# Mutating a nanobody against a plant protein

Our target was a 3-N-acetylglucosaminyltransferase family protein from Orobanchaceae.

Target sequence: MISMGQETSRTLCFIALFCFLNQGLCWAQTSLCSAKTFKIEEVETGKSEWKVDITNTCVCTSLELKLSCPDFNPLVKIDPSIISKYDDTHCLVNDGNPLHGGETFSFTYVGGFANFTLFDFWVACS

Starting nanobody, numbered sequentially along its chain: QVQLQESGGGLVQAGGSLRLSCAASGSNLVDDITGWYRQAPGKQREFVAISHEDRSFLAGSVKGRFTISRDNAKNTVYLQMNSLEPEDTAVYYCNVWTDQTSYWGQGTQVTVSA

Nothing here was measured: the structures and the changes in binding are a prediction model's guesses, presumably sensible ones.

## Trial 1: D32V and T98V

We began with binder residues D32, in CDR1, and T98, in CDR3, both of which only grazed the target's last residue, S126. With valine at both positions, computed binding held about steady, so the starting design remained the incumbent. The valines also just grazed that serine, probably too lightly for their hydrophobicity to matter.

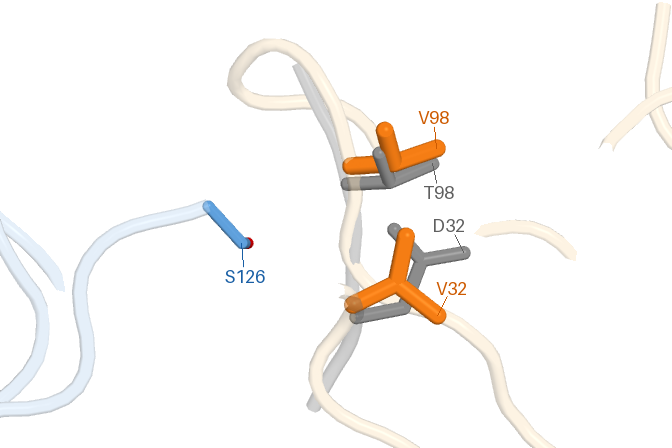
D32V and T98V beside target S126, with old side chains gray, new ones orange and target residues blue. Each close-up shows one of several predicted models, with close polar atoms joined by dashes; the description keeps to bonds found in a majority of the models.

## Trial 2: R55W and F57A

Over in CDR2, R55 lay against target W122, and F57 against target L63, E64 and W122. Computed binding went down sharply, and the variant could not be placed reliably on the target. Losing the phenyl ring may have left a hole, or tryptophan may have been a poor substitute for the flexible, charged arginine.

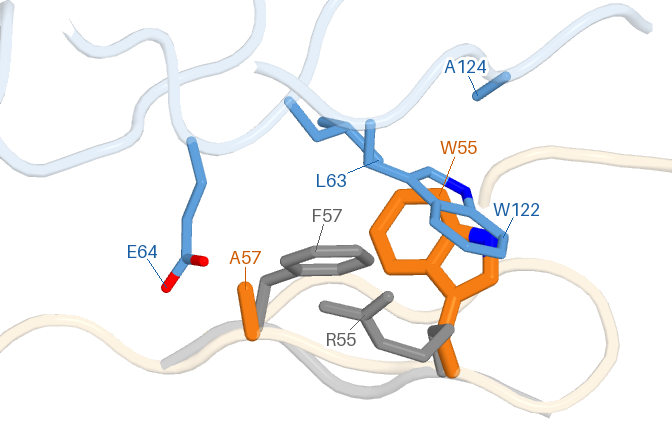
R55W and F57A laid onto the earlier pose, with target L63, E64, W122 and A124.

## Trial 3: I50T and F57L

Here F57 became leucine, while I50, a CDR2 residue resting on target L63 and P98, became threonine. Computed binding hardly moved, and the incumbent stayed. T50 kept both contacts, and L57 met target E64 and G96. Binder H52 lost its hydrogen bond to target W122, but framework Y37 gained one to target N97, so the changes may have balanced out.

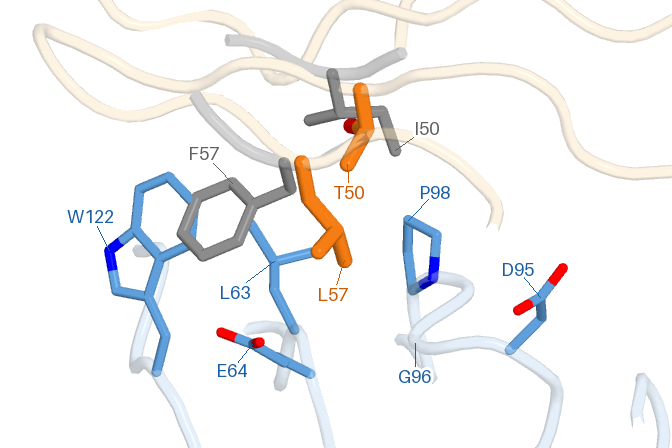
I50T and F57L among target L63, E64, D95, G96, P98 and W122.

## Trial 4: I33Y and I50Y

What about tyrosine in place of two isoleucines? I33, in CDR1, touched target T61 and A124, and I50 touched target L63 and P98. Computed binding went far down, and no dependable pose emerged. One or both rings were plausibly too bulky for the space.

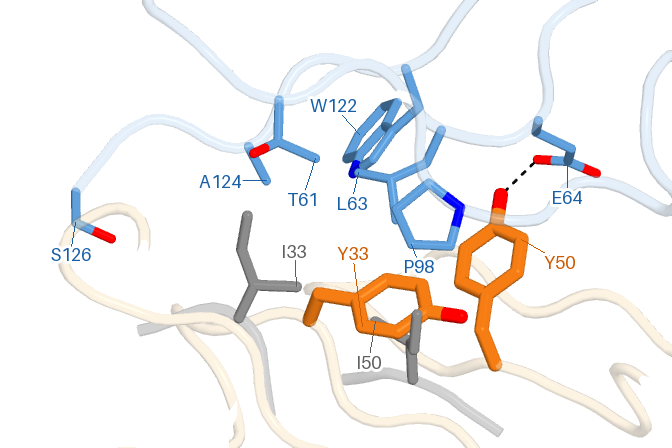
I33Y and I50Y with target T61, L63, E64, P98, W122, A124 and S126.

## Trial 5: D31L and D32N

This pair removed two negative charges from CDR1, where D31 brushed target C125 and S126, and D32 brushed only the serine. Computed binding was essentially unchanged, and neither mutation was kept. N32 settled against target S126, but L31 found no lasting partner and binder W97 lost its backbone hydrogen bond to that serine. Apparently neither charge was essential.

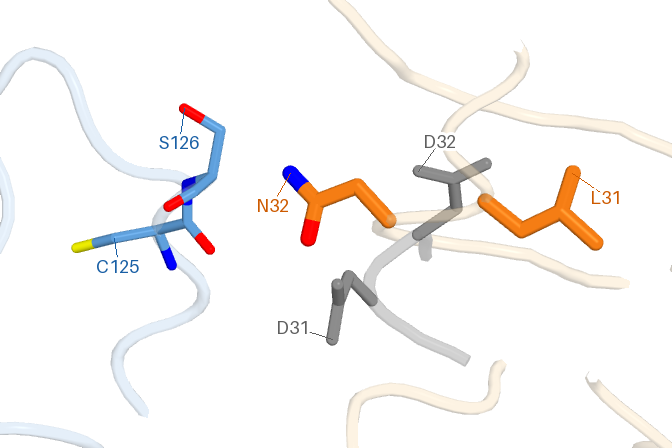
D31L and D32N near target C125 and S126.

## Trial 6: I50E and F57N

Next, polar side chains replaced I50 and F57, which between them covered target L63, E64, P98 and W122. Computed binding fell steeply, leaving no trustworthy pose to inspect. Polar threonine had been tolerated at position 50, so the trouble may have been a negative charge beside hydrophobic residues, reduced coverage from N57, or both.

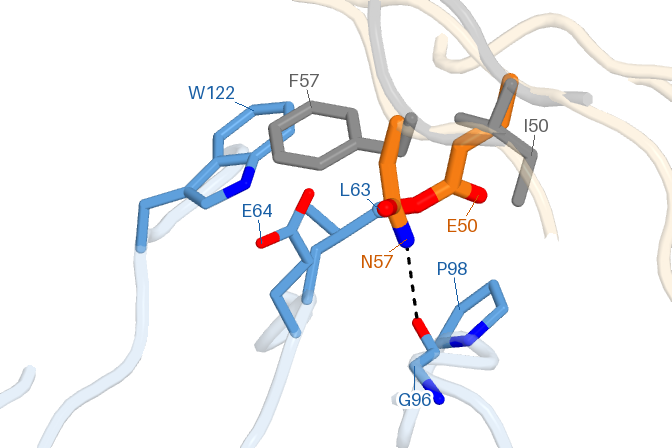
I50E and F57N with target L63, E64, G96, P98 and W122.

## Trial 7: I33L and L58Y

I33 sat against target T61 and A124, while L58, in CDR2, had no consistent contact. Computed binding went up, and this variant became the incumbent. L33 kept the same partners, Y58 skimmed target D95, and framework F47 gained contact with target P98, although binder H52 lost its hydrogen bond to the target's C125 backbone. Leucine's different branching may have eased the fit, but either mutation could have been responsible.

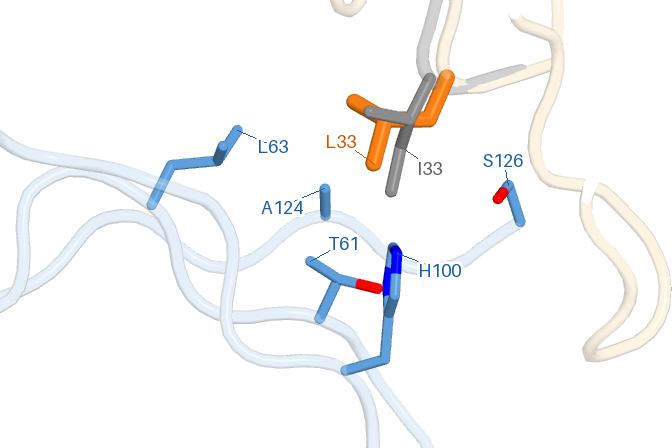
I33L with target T61, L63, H100, A124 and S126.

## Trial 8: F57H and Q100N

In the new incumbent, F57 still leaned on target L63, E64 and W122, and Q100, in CDR3, had no regular partner. With histidine and asparagine there, computed binding went down. H57 hydrogen-bonded to target E64 and the backbone of target D95 and G96, while N100 grazed target V59. However, H57 left target L63, and binder F47 left target G96. That lost packing perhaps outweighed the new bonds.

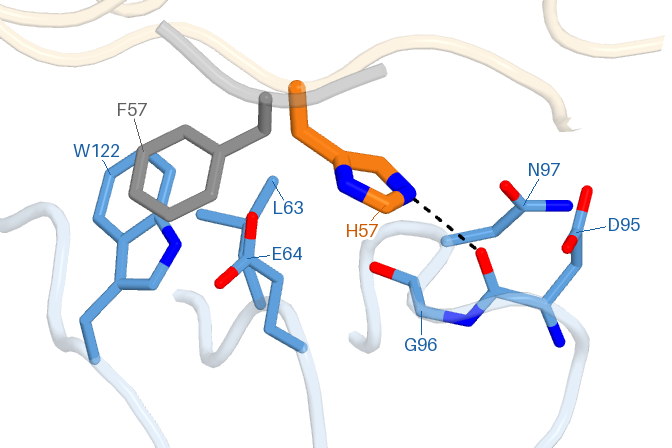
F57H with target L63, E64, D95, G96, N97 and W122.

## Trial 9: D32L and H52R

D32 was just within reach of target S126, and H52, in CDR2, rested on target A124. Computed binding dropped a long way. L32 still only brushed the serine, while R52 hydrogen-bonded to the target's C125 backbone. The whole binder shifted, giving up contacts with target L63, D95 and G96, possibly to accommodate the long arginine.

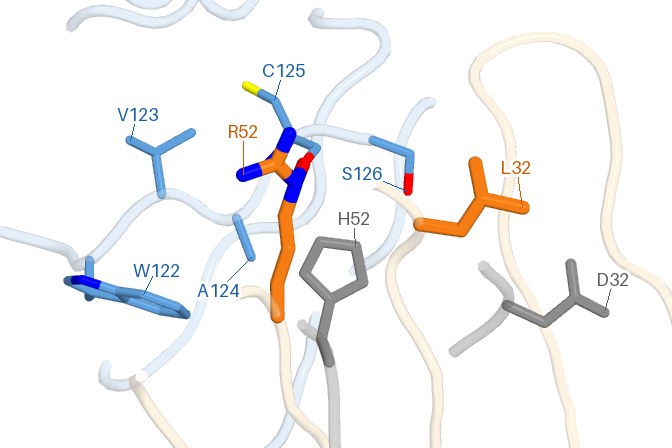
D32L and H52R along target W122, V123, A124, C125 and S126.

## Trial 10: D32L and F57H

Now leucine replaced D32, at the fringe of target S126, and histidine replaced F57, over target L63, E64 and W122. Computed binding went up, and both mutations were carried forward.

L32 nestled against target S126. H57 touched target L63 and G96, and hydrogen-bonded to the target's E64 and N97 side chains and its backbone from D95 to N97. Binder L33, Y37 and H52 gained hydrogen bonds to target S126, H100 and C125, respectively. Each mutation had earlier belonged to a losing pair, so context mattered: here histidine seemed able to satisfy the polar loop while still covering the target's leucine.

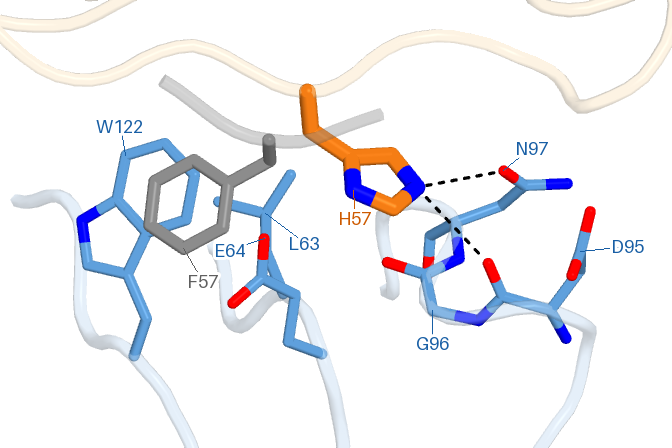
F57H amid target L63, E64, D95, G96, N97 and W122.

## Trial 11: H52P and R55K

By this point H52 touched target A124 and bonded to the target's C125 backbone, while R55 lay on target W122 and formed a salt bridge with target E64. Proline and lysine sent computed binding far down. Both kept the packing but lost the polar links, and the pose moved. Proline's side chain cannot donate a hydrogen bond and lysine is shorter than arginine, so either could have contributed.

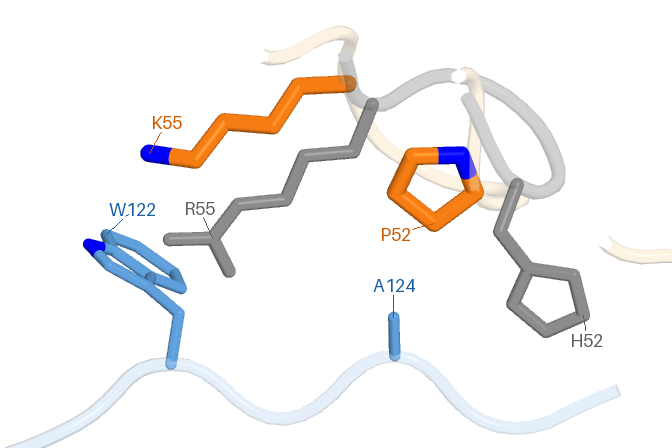
H52P and R55K with target W122 and A124, the old binder laid onto the new pose.

## Trial 12: H52W and A59Q

H52, beside target A124 and C125, received a larger ring, and A59, a CDR2 residue lightly touching target N97, became glutamine. Computed binding went down heavily. W52 contacted both target residues without histidine's hydrogen bond, and Q59 held no stable contact. Binder R55 also lost its salt bridge, suggesting that the extra bulk disturbed the rest of CDR2.

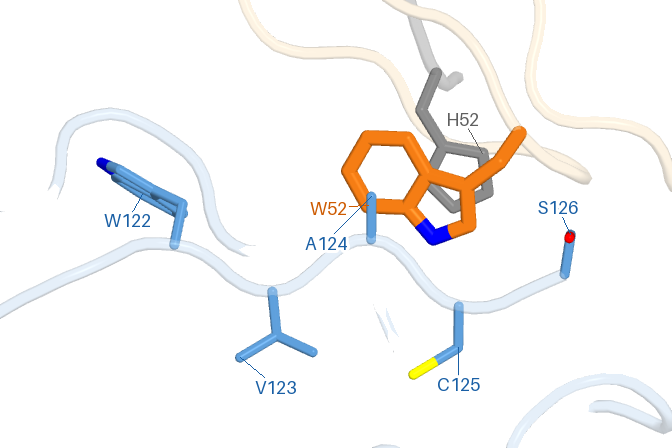
H52W beside target W122, V123, A124, C125 and S126.

## Trial 13: S56A and H57R

In CDR2, S56 skimmed target E64 and W122, while H57 engaged target L63, E64 and the D95 to N97 loop. The result was a large fall in computed binding. A56 had no regular contact. R57 still bonded to the backbone of target D95 and G96, but lacked the hydrogen bonds to target E64 and N97. A positive charge near a glutamate apparently could not replace histidine's compact fit.

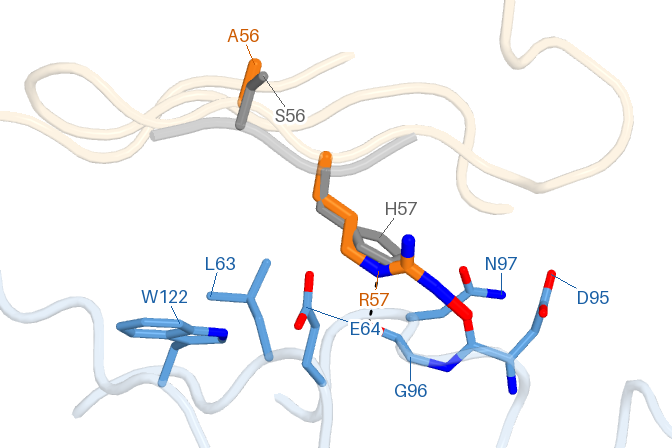
S56A and H57R with target L63, E64, D95, G96, N97 and W122.

## Trial 14: I50L and R55T

I50 now touched only target P98, while R55 spanned target E64 and W122. Computed binding plunged. L50 added contact with target L63, but T55 no longer engaged the target, and binder H57 lost its bonds to target E64 and D95. The likelier cause was threonine, short and uncharged, though it was not tested alone.

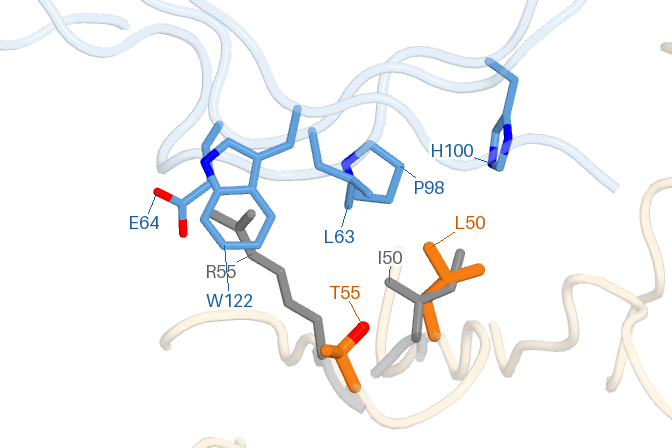
I50L and R55T with target L63, E64, P98, H100 and W122.

## Trial 15: S56N and D99N

Asparagine replaced both S56, at the edge of target E64 and W122, and D99, a CDR3 residue that touched target V59 and paired backbone to backbone with target S126. Computed binding went down. N56 stayed peripheral, while N99 lost both interactions and merely brushed the serine. Since a backbone bond was lost, the effect may have come through the positioning of CDR3.

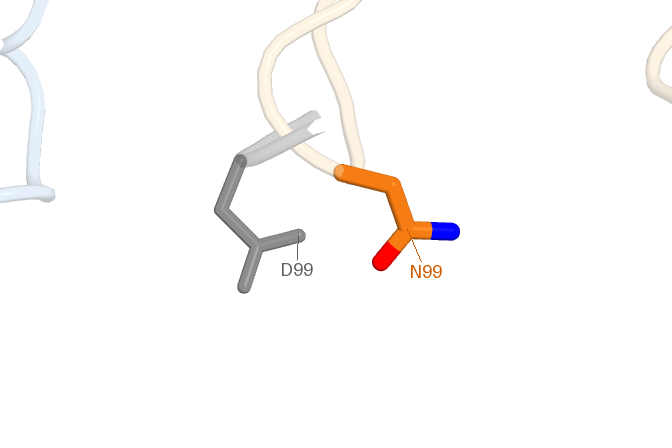
D99N with the old binder laid onto the new pose, and no target residue near enough to draw.

## Trial 16: H52R and W97R

Arginines replaced H52, beside target A124 and C125, and W97, a CDR3 residue that lay on target H100 and bonded through its backbone to target S126. Computed binding went down by a wide margin. Yet both arginines kept those interactions, and R97 added a hydrogen bond to target H100. Binder L32 did lose its hold on target S126, but the contacts explained little of so large a drop.

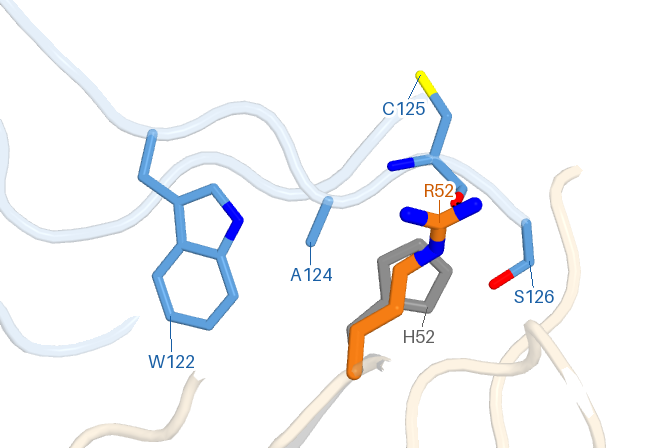
H52R with target W122, A124, C125 and S126.

## Trial 17: L33S and A59M

L33 covered target T61 and A124, its backbone bonded to target S126, while A59 only grazed target N97. With serine and methionine, computed binding declined. S33 scarcely reached target A124, M59 skimmed target D95 and N97, and binder positions 32, 33 and 99 let go of target S126. Serine was probably too small to fill leucine's place.

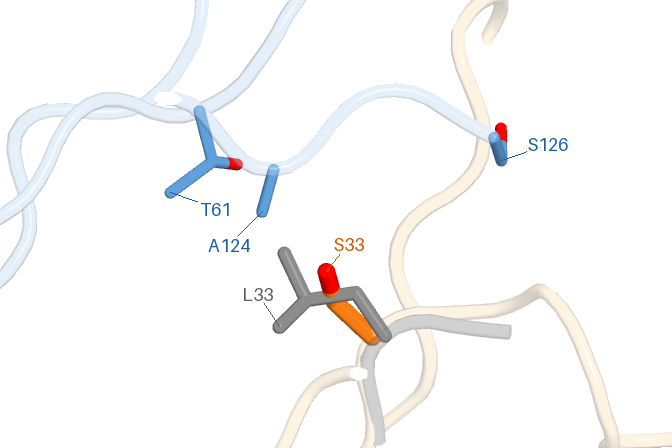
L33S with target T61, A124 and S126.

## Trial 18: D31N and L32I

In CDR1, D31 brushed target C125 and S126, and L32 sat against the serine. These two conservative mutations brought computed binding down. N31 kept the same faint contacts, but I32 only grazed target S126, and farther away binder R55 lost its salt bridge. Isoleucine branches closer to the backbone than leucine, which may have altered how the binder sat.

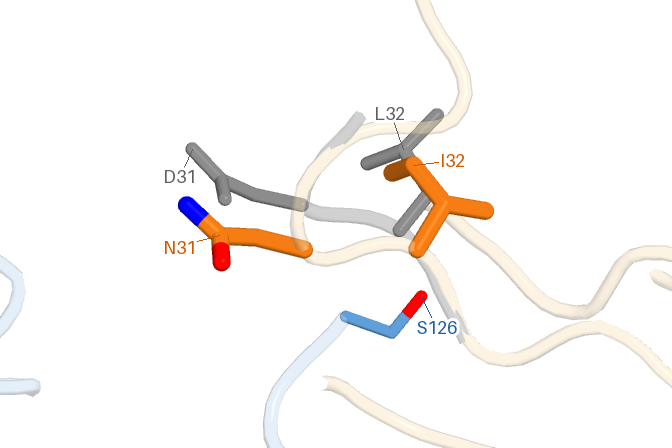
D31N and L32I beside target S126.

## Trial 19: I50L and R55V

Leucine replaced I50, on target P98, and valine replaced R55, the partner of target E64 and W122. Computed binding went steeply down. L50 again reached target L63, but V55 made no salt bridge and hardly met target W122, while binder H57 lost its bond to target E64. As with threonine, the loss of arginine's reach and charge seemed the likelier cause.

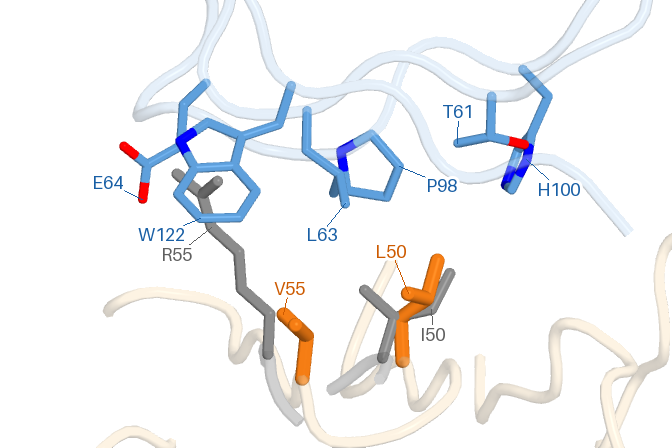
I50L and R55V with target T61, L63, E64, P98, H100 and W122.

## What the target wanted from a binder

The best design overall came from trial 10 and carried D32L, I33L, F57H and L58Y. Its computed binding was up from the start, and its interface was predicted with confidence.

Final sequence: QVQLQESGGGLVQAGGSLRLSCAASGSNLVDLLTGWYRQAPGKQREFVAISHEDRSHYAGSVKGRFTISRDNAKNTVYLQMNSLEPEDTAVYYCNVWTDQTSYWGQGTQVTVSA

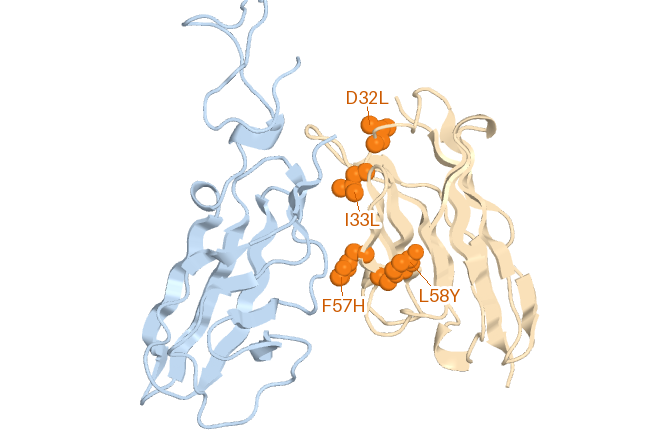
The final complex, with the target pale blue, the binder pale orange and side chains that differ from the start as orange spheres.

So what did the predictions favor? Mutations always came in pairs, so these preferences are inferences. In CDR2, they favored H52 against target A124 and C125, and R55 reaching target E64 and W122; every pair that replaced either sent computed binding far down. Position 57 accepted phenylalanine or leucine, but did best as histidine in the company of L32, hydrogen-bonding to target E64 and the D95 to N97 loop while touching target L63.

In CDR1, they favored leucines at 32 and 33, covering target T61, A124 and S126. The best design also held that terminal serine through the backbones of binder W97 and D99, while framework Y37 and F47 met target H100, N97 and P98. Binder position 50 suited a modest, uncharged side chain, isoleucine or threonine.

The predictions argued against tyrosine or serine at 33, tyrosine or glutamate at 50, and alanine, asparagine or arginine at 57. Above all, they favored new hydrogen bonds when the surrounding fit seemed to survive, since an extra bond alone did not ensure that computed binding went up.